The target is a DUF4276 family protein. Its binding site combines a largely nonpolar surface, formed by helices and adjoining strands, with several acidic side chains.

The target sequence is: MNVLIIPEDFSKDQYILKPIIEALFKYLGLESTKVKVRVCQDPRLAGYVEALKWERIEKIINRYKSKIDIFILCVDRDGNEPRKKILDNLEEQAANILGTDQLFVAENAWQEVEVWLLAGH

The starting binder is a 78-residue miniprotein with two helices: QNAFEDFIMNEGLPAVEEIGKKGFKKYLKEMRKRGKDPDSKSDRILLLAVIKPAIREVLRAISDVFERVARRLERRRQ

Modelled complex:
Amino acid sequence: MNVLIIPEDFSKDQYILKPIIEALFKYLGLESTKVKVRVCQDPRLAGYVEALKWERIEKIINRYKSKIDIFILCVDRDGNEPRKKILDNLEEQAANILGTDQLFVAENAWQEVEVWLLAGH
Amino acid sequence: QNAFEDFIMNEGLPAVEEIGKKGFKKYLKEMRKRGKDPDSKSDRILLLAVIKPAIREVLRAISDVFERVARRLERRRQ
Repeated sequence: MNVLIIPEDFSKDQYILKPIIEALFKYLGLESTKVKVRVCQDPRLAGYVEALKWERIEKIINRYKSKIDIFILCVDRDGNEPRKKILDNLEEQAANILGTDQLFVAENAWQEVEVWLLAGH
Repeated sequence: QNAFEDFIMNEGLPAVEEIGKKGFKKYLKEMRKRGKDPDSKSDRILLLAVIKPAIREVLRAISDVFERVARRLERRRQ
């Protein structure tokens, strides 16, 4: 099973989100030899605005859909409800081009500001 | 790993464990209910139906950790 994380910020998602998703699959009873989690390096998205554009997401899906079973898009939460509707629309559009044995999840998960505050220590 | 990753894993890890274990039990229950082998390739769609909500719960749980840290830091500044 191959999982692709589509990063808003590659460094954050490599060091934070990837280990978290790997831990989830371990506790779901899926061994690391059966599941590969990767962070998308090419193309790189230049922030949350690009991460919310279907054209950009579609390009990534089409590039990797022959290899990837699960796509995860996680964007910074800004306390703004309009992002949820946009993310739900992205999931709907992705489902139209993926197989029934593939998954795309888009979620509004955390605030970028917290990373900067903690890094200051 | 940096100190931020260690903090998330220390506070978020119990939540990730609970979500994963619940998801696994739910998957086995659905497999048993449908008379399917858990290791069967044909049961991938059923596995994905469990994985999707599990991923959402983990992402939301980690976001709650970030919010608690942010509130803690804001209180110290005030």

All structures and outcomes here come from a structural model, so they are plausible predictions that no measurement has verified. Each design makes two swaps in the parent, meaning the best binder so far, and its outcome belongs to the pair. Swapped residues are always the binder's.

The first design has valine in place of Ile51 and proline in place of Ile62. The modeled complex suggests that binding loosens greatly relative to the parent. Both isoleucines lie in the second helix, where Ile51 meets target Met1 and Phe25, and Ile62 meets target Ile20 and Trp110. The variant cannot be placed reliably, so its contacts are unknown. Valine shortens one nonpolar side chain, while proline, lacking a backbone amide hydrogen, may disrupt the helix.

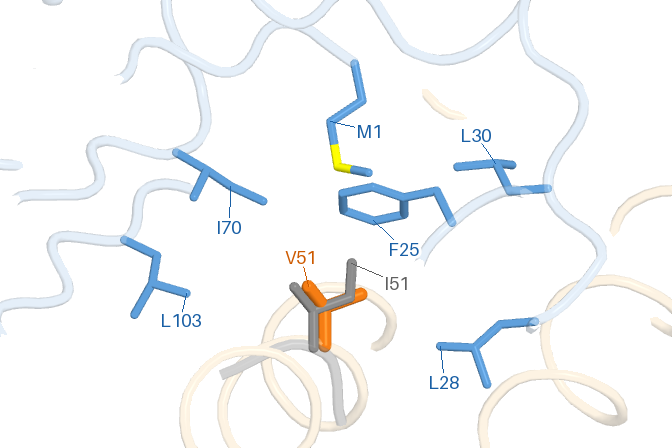
Valine (orange) in place of Ile51 (gray), with target residues including Met1, Phe25 and Ile70 (blue). In every panel, a dashed line is a polar contact in that particular model; a bond that most other predictions lack is treated as absent in the text.

Against the parent, a design with histidine in place of Gly23 and arginine in place of Ser63 likely wins on binding. His23 brushes target Leu28 from the first helix, where glycine has no lasting contact. In the second helix, Arg63 keeps serine's contact with target Ala109 and adds a salt bridge to target Glu107. The first helix also rearranges its contacts, so the gain may have several sources. This design becomes the parent.

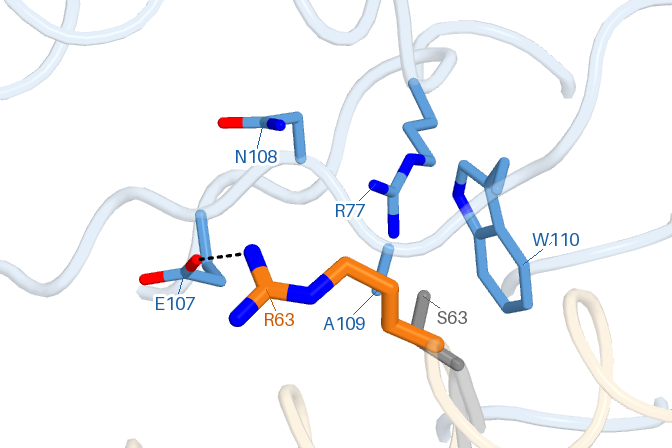
Arginine in place of Ser63, beside target Glu107, Asn108 and Ala109.

For the variant with tyrosine in place of Arg63 and tryptophan in place of Leu73, binding probably deteriorates. Tyr63 gives up the bridge to target Glu107 and hydrogen-bonds to target Arg77 instead. Trp73, late in the second helix, touches target Leu118 and Ala119 just as leucine does. The bulky rings may shift the fit, since binder Ile62 loses its contact with target Trp110.

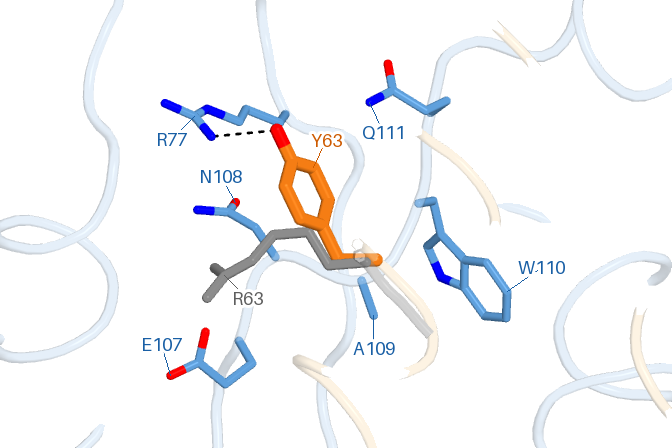
Tyrosine in place of Arg63, with target Arg77, Glu107 and Gln111.

The model suggests that tyrosine in place of Phe4, together with serine in place of Ile51, weakens binding. The ring at position 4, early in the first helix, moves from target Trp116 and Ala119 to Tyr15 and Ile16. Ser51 only grazes target Phe25, Ile70 and Leu103, against which isoleucine rests. A small polar side chain seems poorly matched to that greasy patch.

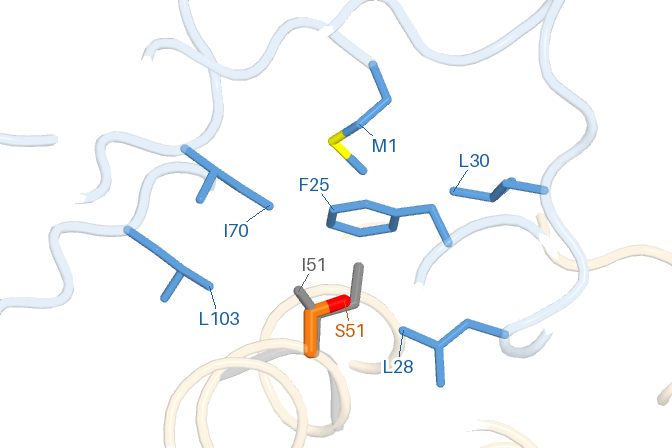
Serine in place of Ile51, among target Phe25, Ile70 and Leu103.

Compared with the parent, arginine in place of Phe24 plus glutamine in place of Lys52 likely comes out ahead on binding. Arg24, in the first helix, lies against target Leu28 and Gly29, as phenylalanine does. Gln52, in the second, keeps lysine's contact with target Leu103. Long polar side chains can make such contacts through their methylene groups, but the unchanged partners do not explain the gain. Both swaps are carried forward in the new parent.

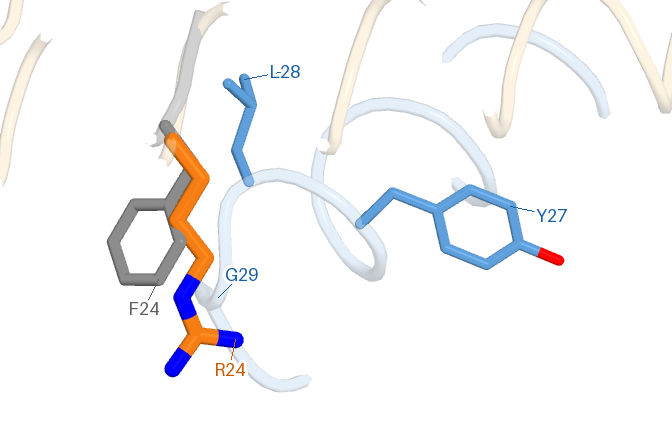
Arginine in place of Phe24, near target Tyr27, Leu28 and Gly29.

With proline in place of Gly20 and alanine in place of Arg77, binding probably deteriorates sharply. Pro20 presses against target Leu24 and Tyr27, which glycine only skims, but proline is liable to distort the first helix. Consistent with that, binder Met9 loses target Pro19 and Ile20. At the end of the second helix, the short Ala77 also gives up arginine's contact with target Leu118.

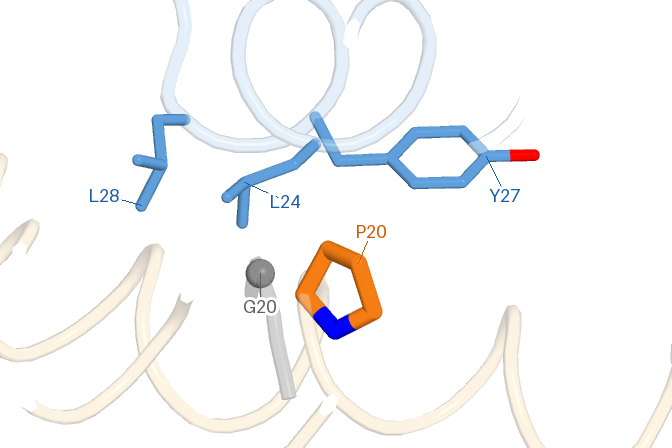
Proline in place of Gly20, with target Leu24, Tyr27 and Leu28.

The next design has tyrosine in place of Arg44 and leucine in place of Ile62, and the modeled complex suggests little change in binding. Arg44, early in the second helix, forms salt bridges with target Asp69 and Asp101. Tyrosine hydrogen-bonds to the former and leans on the latter and on target Met1, which may compensate for the lost charge. Leu62 keeps target Trp110 and trades target Ile20 for Ile16, another nonpolar partner. The parent is retained.

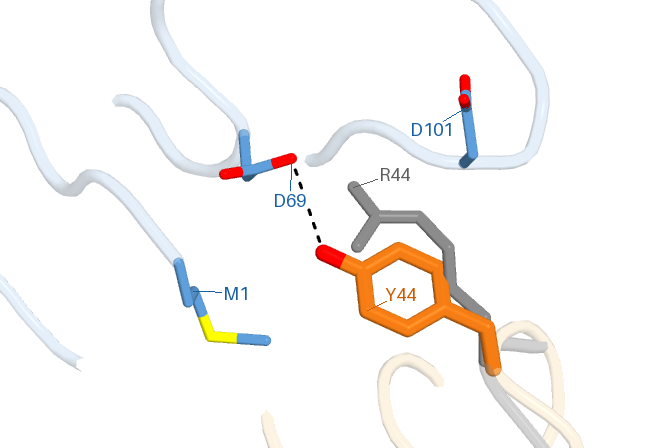
Tyrosine in place of Arg44, beside target Met1, Asp69 and Asp101.

Against the parent, leucine in place of Phe4 combined with arginine in place of Gly20 likely loses heavily on binding. In the parent, Phe4 rests on target Val115, Trp116 and Ala119, and Gly20 lies close to target Leu24, Tyr27 and Leu28. The model finds no dependable arrangement for the variant. Leucine may cover less surface than the ring, and arginine may crowd the opposing helix, but neither effect can be seen directly.

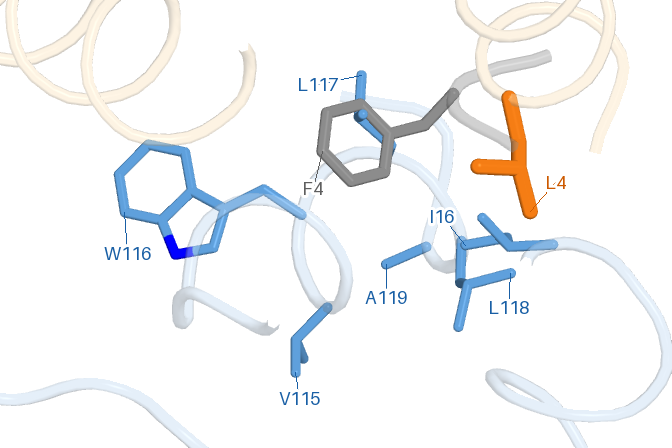
Leucine in place of Phe4, with target Val115, Trp116 and Ala119.

For the design with glutamate in place of Ala3 and phenylalanine in place of Leu59, binding probably stays about the same. Position 3, in the first helix, has no stable partner either way. In the second helix, Leu59 touches target Glu107, while the larger ring also reaches target Leu17, Ile72, Cys74 and Ala109. Losses elsewhere, including the bridge from binder Arg44 to target Asp101, may offset that packing. Neither swap is kept.

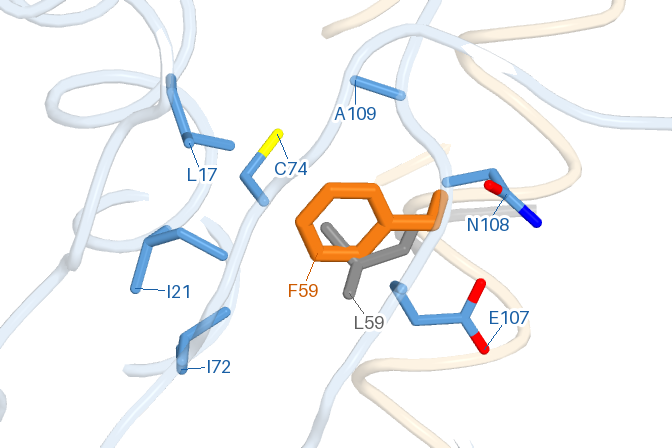
Phenylalanine in place of Leu59, among target Leu17, Ile72, Cys74 and Glu107.

Modeling suggests that glutamine in place of Arg44, with isoleucine in place of Arg63, loosens binding. Gln44 still touches target Asp101 but forms neither of arginine's salt bridges. Ile63 lies against target Arg77, Asn108 and Ala109, without the bridge to target Glu107 or the hydrogen bonds to Asn108. Removing polar bonds at both positions, with none in return, is a plausible cause.

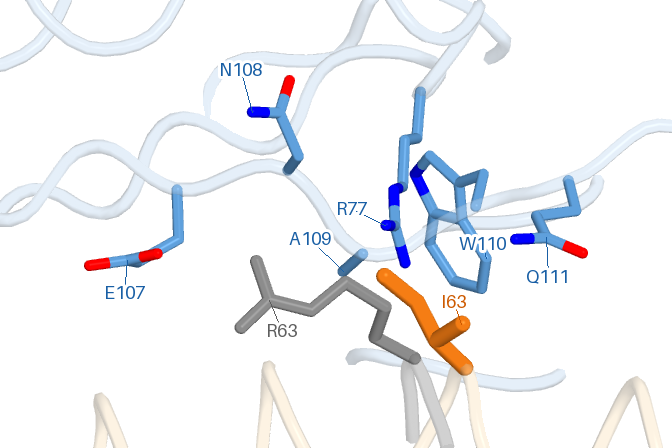
Isoleucine in place of Arg63, near target Arg77, Asn108 and Ala109.

Set against the parent, phenylalanine in place of Glu17 plus methionine in place of Arg24 likely loses on binding by a wide margin. In the first helix, Phe17 extends glutamate's contact with target Tyr27 to Ala23 and Leu24, and binder Val16 loses those same two partners. The ring may therefore displace existing packing. Met24 keeps target Leu28 but lets go of Gly29.

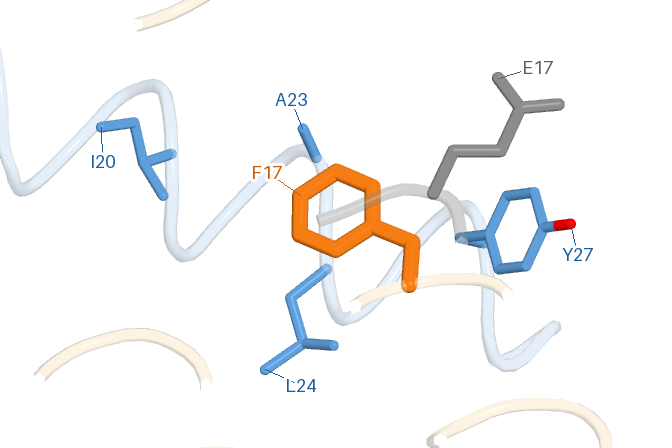
Phenylalanine in place of Glu17, beside target Ala23, Leu24 and Tyr27.

For the variant with glutamine in place of Asn2 and methionine in place of Ile51, binding probably weakens. Position 2, in the binder's opening loop, has no persistent contact before or after. Met51 keeps target Phe25 and Ile70 but exchanges Met1 for Leu28 and Leu30, while binder Arg44 loses its hold on target Asp101. Since methionine is also nonpolar, this patch may be sensitive to side-chain shape.

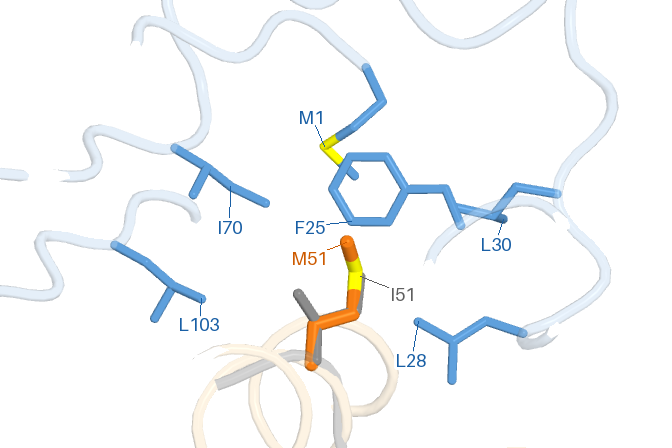
Methionine in place of Ile51, among target Phe25, Leu28, Leu30 and Ile70.

The modeled complex suggests that tyrosine in place of Arg44, now paired with phenylalanine in place of Leu59, leaves binding essentially unchanged. Tyr44 again replaces the salt bridges with a hydrogen bond to target Asp69, and Phe59 again reaches past target Glu107 to Leu17, Ile72 and Cys74. Binder Arg60 loses its bridge to that glutamate. Both rings appear tolerated without bringing a net benefit, and the parent stands.

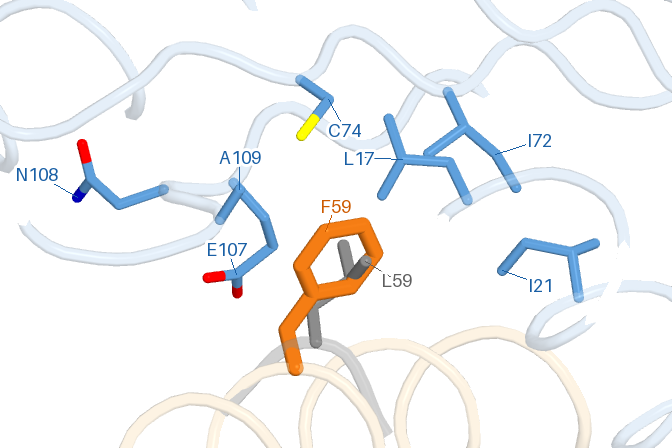
Phenylalanine in place of Leu59, with target Leu17, Ile72, Cys74 and Asn108.

Against the parent, phenylalanine in place of Val50 together with alanine in place of Ile62 likely falls behind on binding. Val50, in the second helix, only brushes target Leu28, and the ring finds no lasting partner. Ala62 still touches target Trp110 but no longer reaches Ile20. Given that leucine is tolerated here, position 62 may need more nonpolar bulk than a methyl group supplies.

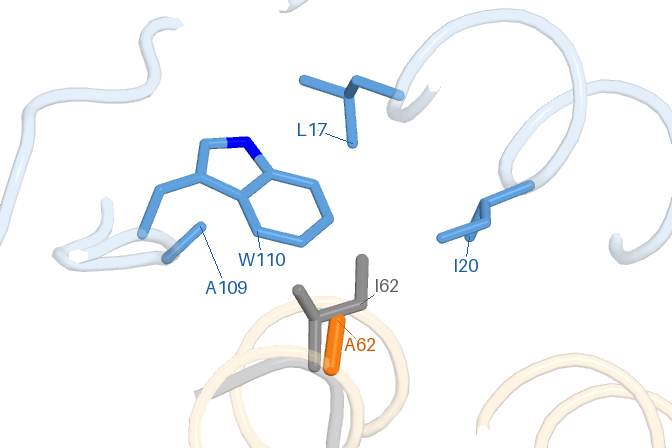
Alanine in place of Ile62, near target Ile20 and Trp110.

With glutamate in place of Arg44 and histidine in place of Val58, binding probably becomes much weaker. Glu44 loses the bridges to target Asp69 and Asp101 and merely grazes Thr100, as repulsion between carboxylates would suggest. His58, in the second helix, keeps valine's contact with target Leu24 and hydrogen-bonds to the backbone of target Ile20. Its larger polar ring may carry its own cost, since binder Met9 loses contact with that isoleucine.

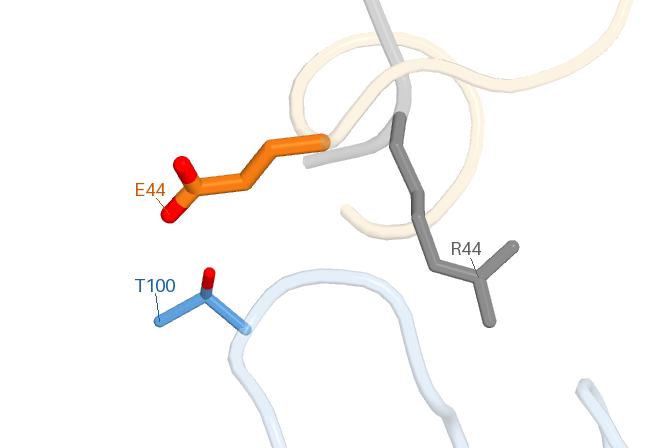
Glutamate in place of Arg44 near target Thr100, with the parent superimposed on the new pose.

The model suggests that phenylalanine in place of Arg24, along with isoleucine in place of Arg56, greatly loosens binding. Phe24 restores the starting residue and keeps target Leu28 and Gly29 as partners. The clearer change is in the second helix, where Arg56 bridges target Glu91 and Glu107, whereas isoleucine only skims target Val105. The lost charge pairing is a likely contributor, though the reversion may share the blame.

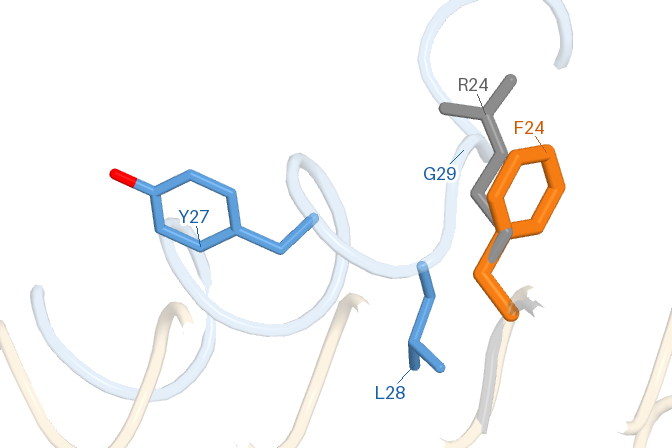
Phenylalanine in place of Arg24, beside target Tyr27, Leu28 and Gly29.

Against the parent, tyrosine in place of Gln52 plus lysine in place of Arg60 likely ties on binding. Tyr52 keeps target Leu103, adds Val105 and hydrogen-bonds to target Glu91. Further along the second helix, Lys60 still touches target Glu107 but lacks arginine's salt bridge, despite having the same charge. The gain and loss may cancel, or both may be minor. The parent is kept.

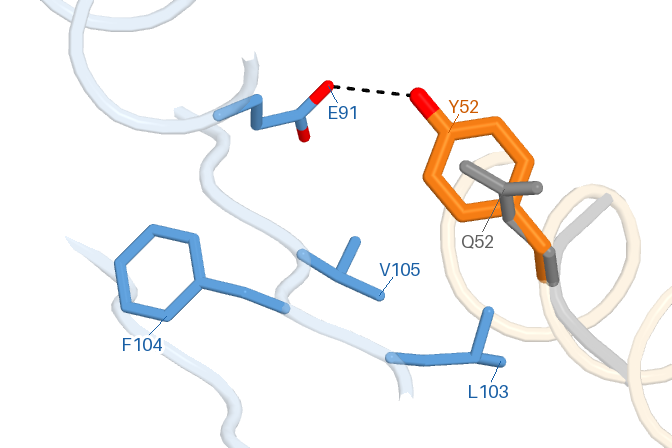
Tyrosine in place of Gln52, with target Glu91, Leu103 and Val105.

For the design with threonine in place of both Val50 and Arg63, binding probably persists much as before. Thr50 gives up only a glancing contact with target Leu28. Thr63 loses the bonds to target Glu107 and Asn108, but keeps Ala109 and hydrogen-bonds to the backbone of target Trp110. The salt bridge thus seems dispensable when a compact residue finds another polar partner along the same stretch. Neither swap is carried forward.

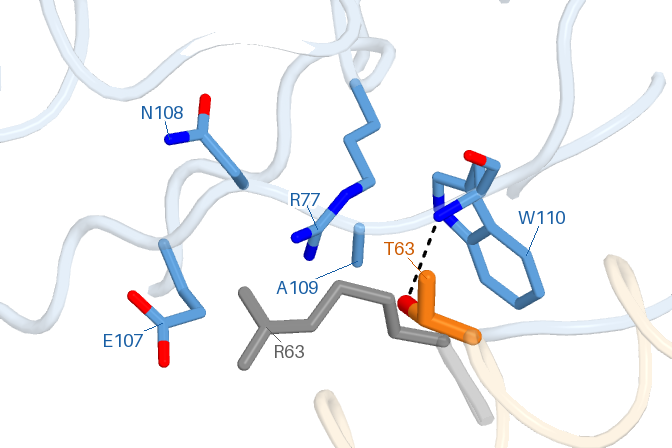
Threonine in place of Arg63, near target Glu107, Ala109 and Trp110.

The modeled complex suggests that lysine in place of Arg24, with glutamine in place of Leu59, weakens binding. Lys24 keeps target Leu28 but loses Gly29. Gln59 retains leucine's contact with target Glu107 and hydrogen-bonds to the backbone of target Leu73, which may not repay the cost of moving an amide from water into largely nonpolar surroundings. Binder Arg44 also loses its bridge to target Asp101.

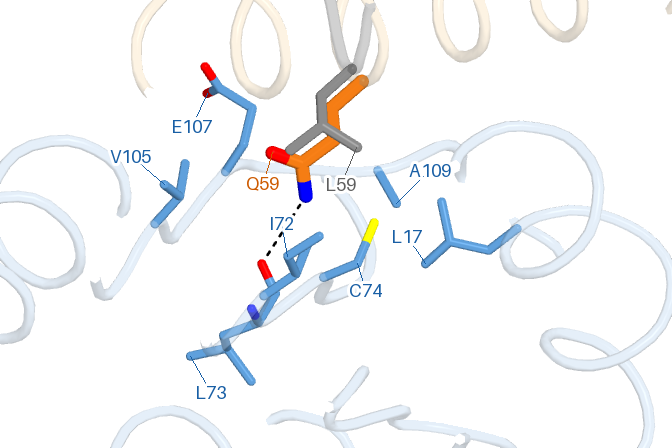
Glutamine in place of Leu59, among target Ile72, Leu73, Cys74 and Glu107.

The best design overall carries histidine in place of Gly23, arginine in place of Phe24, glutamine in place of Lys52 and arginine in place of Ser63. It is predicted to bind far better than the starting binder, and its interface is modeled with confidence.

Its sequence is: QNAFEDFIMNEGLPAVEEIGKKHRKKYLKEMRKRGKDPDSKSDRILLLAVIQPAIREVLRAIRDVFERVARRLERRRQ

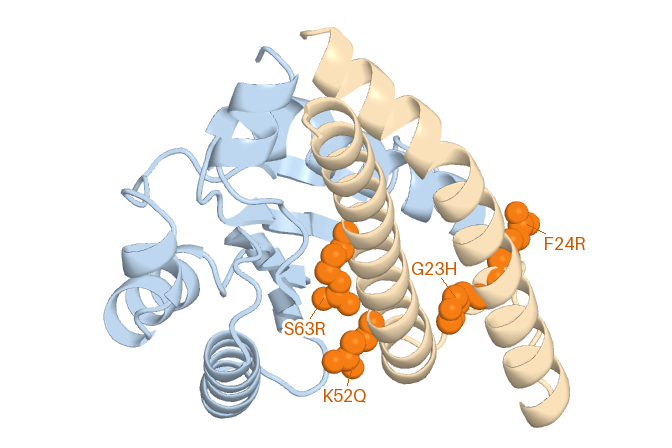
The final complex, with the target pale blue, the binder pale orange and the side chains that differ from the start as orange spheres.

The predictions favor a binder whose second helix lays nonpolar side chains along the target and offers polar partners to its acids, although paired swaps leave each individual preference an inference. The nonpolar face does best with isoleucine at 51 against target Phe25 and Ile70, leucine or phenylalanine at 59, and isoleucine or leucine at 62 beside target Trp110. On the polar side, the predictions favor arginine at 56 for target Glu91 and Glu107, arginine or tyrosine at 44 for target Asp69 and Asp101, and arginine or threonine at 63 for the target stretch from Glu107 to Trp110. Position 52 accepts glutamine or tyrosine, and position 60 arginine or lysine.

In the first helix, the favored designs keep phenylalanine at 4 and glycine at 20, with histidine at 23 and arginine at 24 near target Leu28. The predictions argue against proline in either helix, a carboxylate facing the target's aspartates, and small or polar side chains at the nonpolar positions. They also give little reason to add bulk for its own sake, since the contacts a larger ring gains here tend to come with losses elsewhere.